The target was a putative lipoprotein from Bacillales: MKKIVIPTLSIILLFGCSYEDEQDELGELSSEPLEVEIFLEPDVQVDESVEVETEVTQGGKPVDDAHEVEFEIRVADTEEGIFIEAEPQGDGIYSISYSFAEDGIYEVQSHVTARGMHIMPVETVKVHP

The starting binder was an antibody Fv: VH: EVKLLESGPGLVQPSQTLSLTCTVSGFSLTDKAVSWVRQPPGKGLEWIAAITGAGSTDYNSALKSRLSINRDTSKSQVFLKMNSLQTEDTAIYFCTRMSFGEDGGYWGPGTMVTVSS VL: DIQMTQSPPSLSASLGDKVTITCQASQDIDTALAWYQQKPGKAPRQLIRYASKLVLGTPSRFSGSGSGRDFSFSISNVASEDIASYYCLQFIFLQTFGAGTKLEIK

Numbering runs sequentially along each chain, without an antibody scheme. Binder residues are marked heavy or light, and all others belong to the target. Every structure and binding outcome here was computed, and none was measured.

At the start, the heavy chain met the target around Asp65, His67 and Glu68, and also reached Phe83 and Glu85. Light CDR-L2 lay against Phe83, His111 and His118 and formed a salt bridge with Glu72, while CDR-L3 ran alongside Gly116 to His118.

## Variant 1: light Ile92

Phenylalanine in place of light Ile92 left predicted binding about the same. Although the pose shifted, both residues made the same backbone hydrogen bond from CDR-L3 to His118. Such a bond needs no particular side chain, and the ring added no contact.

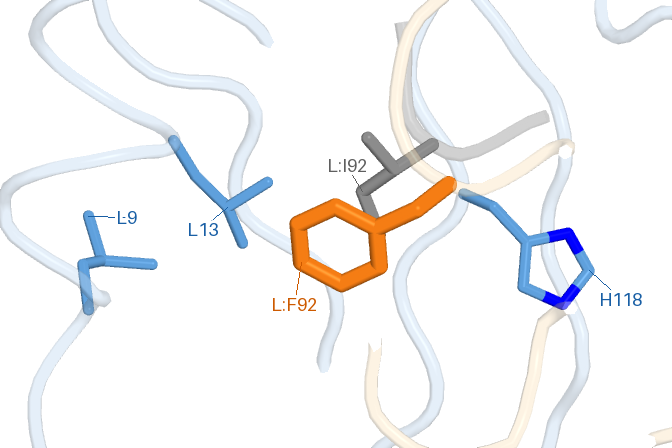
Phenylalanine (orange) in place of light Ile92 (gray), with target Leu9, Leu13 and His118 in blue. Each close-up shows one of several predicted models, with close polar atoms joined by dashes; the description keeps to bonds found in a majority of the models.

## Variant 2: heavy Ala33 and light Phe93

With serine in place of heavy Ala33 and tryptophan in place of light Phe93, the antibody was predicted to bind more tightly. This variant became the running best.

In CDR-H1, serine kept alanine's packing against His67 and added a backbone hydrogen bond to it. In CDR-L3, phenylalanine had touched only Met117, whereas the larger indole also covered Leu29 and Gly116. The pose shifted, and heavy Lys32 gained packing and a hydrogen bond with His67. Because the mutations came together, neither can be credited alone.

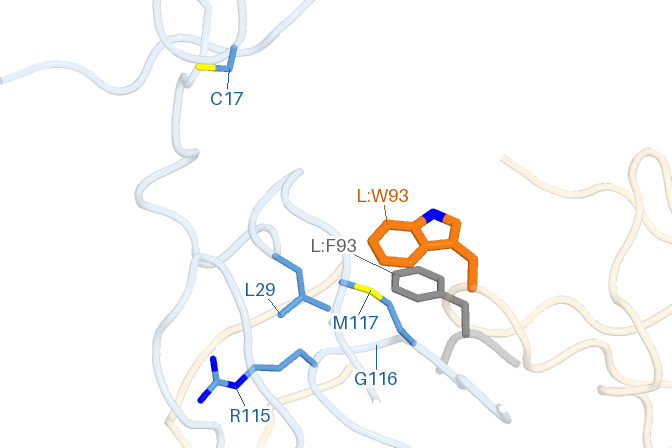
Tryptophan in place of light Phe93, with target Leu29, Gly116 and Met117.

## Variant 3: light Tyr50

Phenylalanine in place of light Tyr50 weakened the modelled interaction. In the running best, this CDR-L2 tyrosine lay against Phe83, His111, His118 and Met120 and hydrogen-bonded to both histidines. Phenylalanine preserved the packing but lacked the hydroxyl for those bonds, which suggests that they mattered.

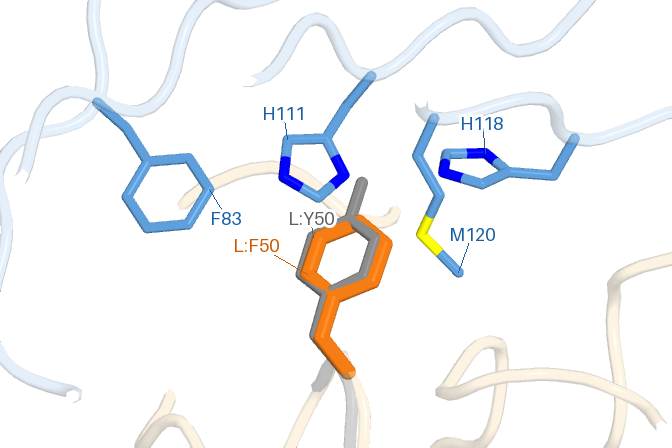
Phenylalanine in place of light Tyr50, with the old binder overlaid on the new pose beside target Phe83, His111, His118 and Met120.

## Variant 4: light Ile92

Valine in place of light Ile92 made little difference to predicted binding. The side chain lost a carbon, but the backbone bond to His118 remained, again suggesting that this position worked through its main chain.

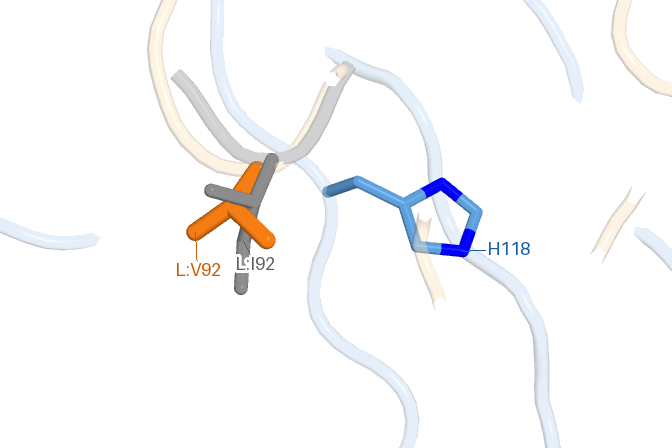
Valine in place of light Ile92, with target His118.

## Variant 5: light Arg49 and Tyr50

Histidine in place of light Arg49, together with phenylalanine in place of light Tyr50, was predicted to bind far more weakly.

The framework arginine had formed a salt bridge with Glu70 while resting against Phe83. Histidine, shorter and mostly neutral, kept only the Phe83 contact. Phenylalanine lost tyrosine's hydrogen bonds and its contact with Met120. Elsewhere, heavy Glu102 gained packing against Phe83, and heavy Ala54 lost a backbone bond to Asp65. The drop exceeded that for phenylalanine alone, so losing the salt bridge probably added to the cost.

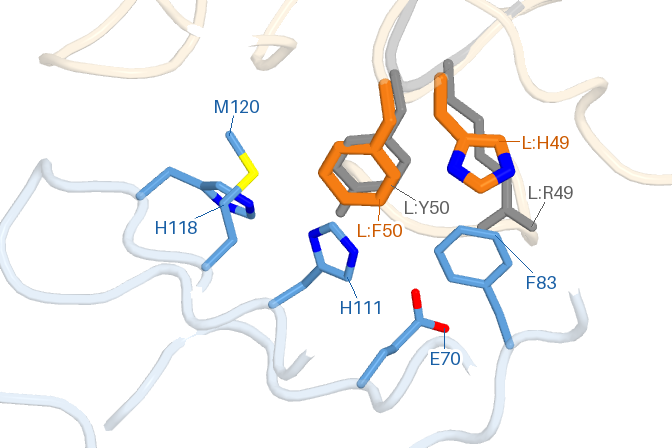
Histidine in place of light Arg49 and phenylalanine in place of light Tyr50, with target Glu70, Phe83, His111 and His118.

## Variant 6: light Phe91

The modelled interaction got weaker with tyrosine in place of light Phe91. Both rings sat against His118 from CDR-L3, so the contacts do not explain the loss. One possibility is that the added hydroxyl was shielded from water without finding a partner.

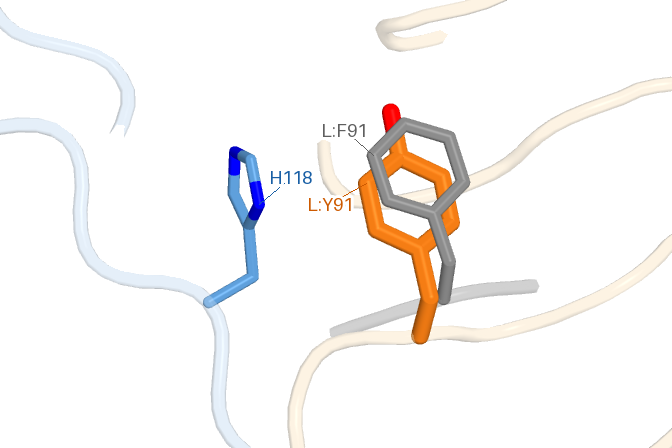
Tyrosine in place of light Phe91, with target His118.

## Variant 7: light Tyr50

Methionine in place of light Tyr50 made predicted binding much worse. The flexible, nonpolar side chain still touched His111 and His118, but it hydrogen-bonded to neither and lost Phe83 and Met120. The salt bridge from light Lys53 to Glu72 also disappeared. Losing packing and polar contacts together may explain why methionine fared worse than phenylalanine.

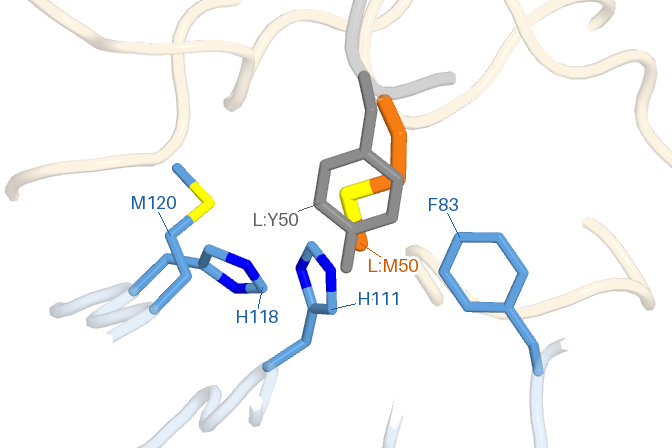
Methionine in place of light Tyr50, with target Phe83, His111, His118 and Met120.

## Variant 8: light Tyr50

With glutamine in place of light Tyr50, the antibody was predicted to bind more weakly. The amide kept hydrogen bonds to both histidines, but packing shrank to His111 alone. New contacts from heavy Ser56 and heavy Thr57 to Leu29 did not make up the difference. Phenylalanine had kept the packing and glutamine the bonds, yet each fell short, suggesting that this site needed both.

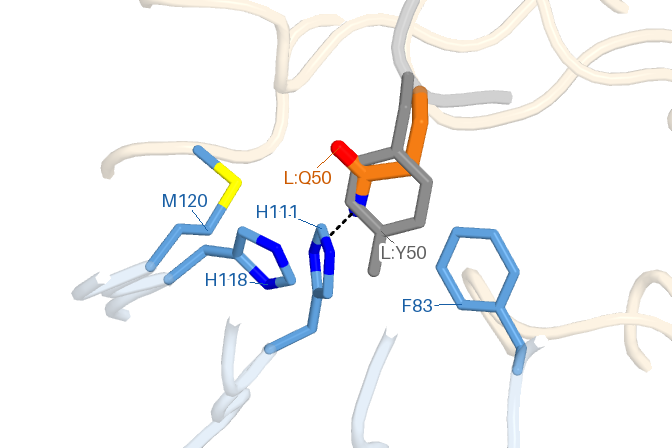
Glutamine in place of light Tyr50, with target Phe83, His111, His118 and Met120.

## Variant 9: light Arg49

Tryptophan in place of light Arg49 was predicted to bind far worse. The complex could not be modelled reliably, so the new contacts are unknown. A neutral indole cannot replace arginine's salt bridge to Glu70, and its bulk may have fitted poorly beside Phe83.

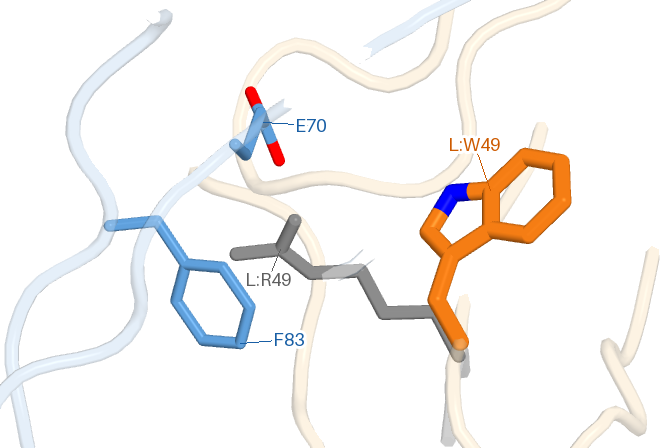
Tryptophan in place of light Arg49, with target Glu70 and Phe83.

## Variant 10: light Tyr50 and Phe91

Histidine in place of light Tyr50 and glycine in place of light Phe91 greatly weakened the modelled interaction. The pose was too uncertain to assign contacts. Both original rings had leaned on His118, so shrinking one and deleting the other plausibly removed much of that packing, although their effects cannot be separated.

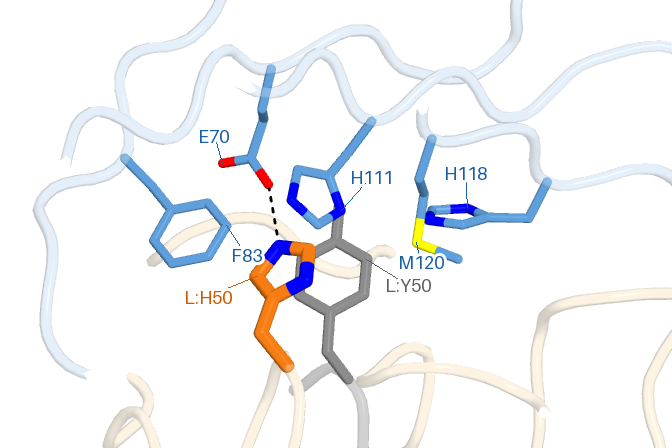
Histidine in place of light Tyr50, with target Glu70, Phe83, His111 and His118.

## Variant 11: heavy Ser33

Glycine in place of heavy Ser33 gave weaker predicted binding. The backbone hydrogen bond to His67 survived, but packing against that residue vanished with the side chain. Alanine and serine had both supplied this packing, so a small side chain appeared useful here.

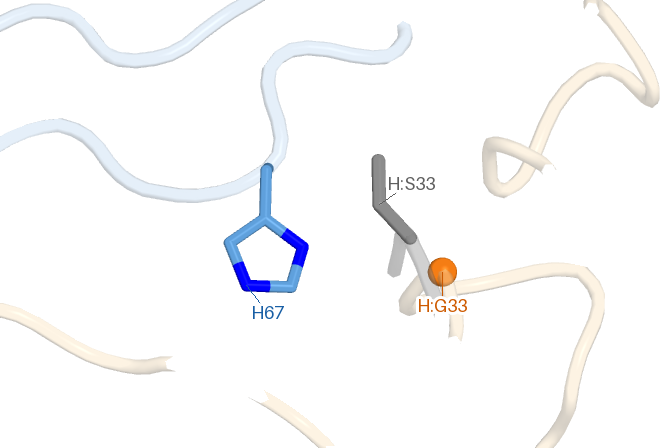
Glycine in place of heavy Ser33, with target His67.

## Variant 12: heavy Asp58

With glutamate in place of heavy Asp58, the modelled interaction was essentially unchanged. Either acid rested against Leu29 from CDR-H2, and lengthening it still left a charge beside a hydrophobic residue. Heavy Thr57 gained a backbone bond with Leu29, without clear benefit.

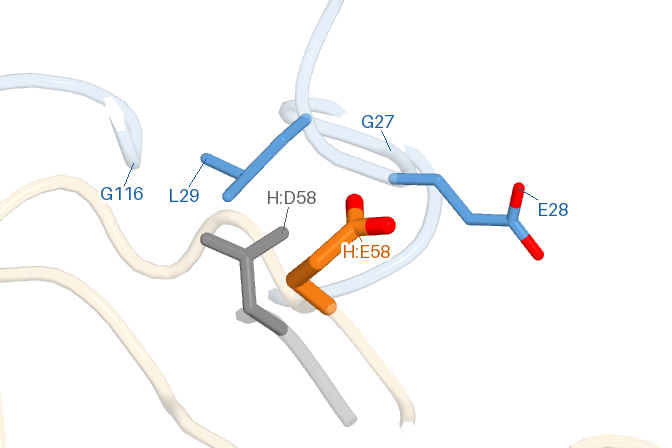
Glutamate in place of heavy Asp58, with target Gly27, Glu28, Leu29 and Gly116.

## Variant 13: heavy Asp58

Leucine in place of heavy Asp58 strengthened the modelled interaction, and the mutation joined the running best. Aspartate had touched only Leu29, whereas leucine also reached Arg115 and Gly116. The gain came despite heavy Ala54 losing its backbone bond to Asp65. Since a longer acid had not helped, nonpolar surface probably mattered more than added size.

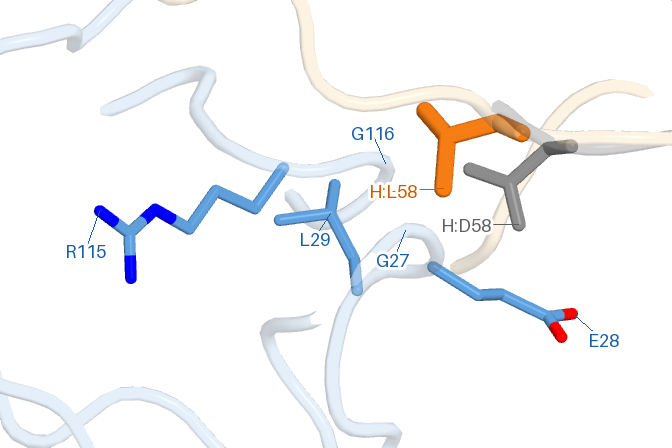
Leucine in place of heavy Asp58, with target Leu29, Arg115 and Gly116.

## Variant 14: heavy Met98

Leucine in place of heavy Met98 was predicted to bind about as well as the running best, and methionine stayed. Both residues hydrogen-bonded to His67 through the CDR-H3 backbone, which likely explains why exchanging these hydrophobic side chains had little effect.

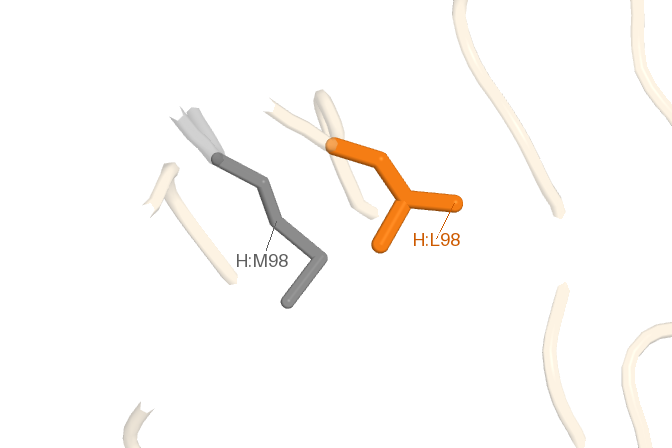
Leucine in place of heavy Met98, with no target residue near enough to be drawn.

## Variant 15: heavy Ser56

With glycine in place of heavy Ser56, the antibody was predicted to bind better and became the new running best. Serine had only grazed Leu29, and glycine made similarly faint contact with Leu26, Gly27 and Leu29.

The clearer gains lay elsewhere in CDR-H2. Heavy Thr52 formed a hydrogen bond to Asp65, and heavy Ala54 gained packing and a backbone bond with Leu26. Glycine takes little room and permits unusual backbone angles, which may have let the loop settle closer to the target.

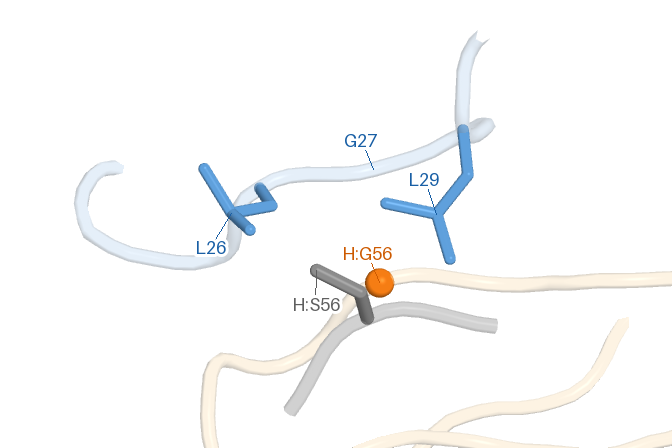
Glycine in place of heavy Ser56, with target Leu26, Gly27 and Leu29.

## Variant 16: heavy Phe100 and light Thr31

Tyrosine in place of heavy Phe100 and leucine in place of light Thr31 left predicted binding much as it was, and neither was kept. The CDR-H3 position bonded to Glu68 through its backbone with either ring, and the CDR-L1 position merely brushed Met120 before and after. Neither side chain appeared strongly engaged.

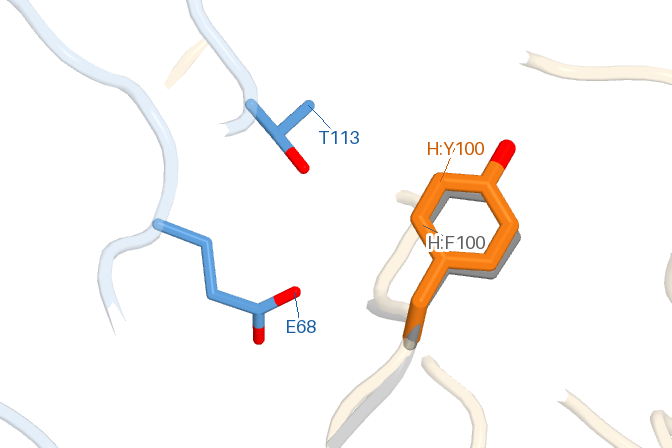
Tyrosine in place of heavy Phe100, with target Glu68 and Thr113.

## The final design

The best design overall was variant 15, which was predicted to bind far more tightly than the start. It carried serine in place of heavy Ala33, glycine in place of heavy Ser56, leucine in place of heavy Asp58 and tryptophan in place of light Phe93.

Its sequence was: VH: EVKLLESGPGLVQPSQTLSLTCTVSGFSLTDKSVSWVRQPPGKGLEWIAAITGAGGTLYNSALKSRLSINRDTSKSQVFLKMNSLQTEDTAIYFCTRMSFGEDGGYWGPGTMVTVSS VL: DIQMTQSPPSLSASLGDKVTITCQASQDIDTALAWYQQKPGKAPRQLIRYASKLVLGTPSRFSGSGSGRDFSFSISNVASEDIASYYCLQFIWLQTFGAGTKLEIK

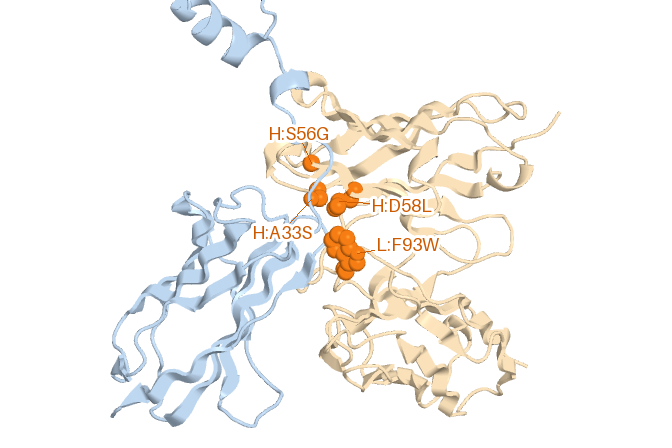
The final complex, with the target pale blue, the binder pale orange and side chains that differ from the start as orange spheres.

In this confidently modelled interface, the CDR-H2 backbone bonded to Leu26, Gly27 and Leu29. Salt bridges joined heavy Lys64 to Glu28, heavy Arg71 to Glu25 and light Lys53 to Glu72, although none of these was tested by mutation.

On the light chain, the predictions favored arginine at 49 to pair with Glu70, tyrosine at 50 to offer both ring and hydroxyl to the patch of Phe83, His111 and His118, and phenylalanine at 91 against His118. On the heavy chain, they favored glycine at 56 and nonpolar leucine at 58, beside the target loop containing Leu29. A small serine at heavy 33 and a broad tryptophan at light 93 were favored as a pair.

Light 92 and heavy 98 and 100 made backbone contacts and tolerated the replacements tried without gain. The predictions disfavored removing the charge at light 49, giving up either ring or hydroxyl at light 50, adding a hydroxyl at light 91, and deleting the side chain at heavy 33.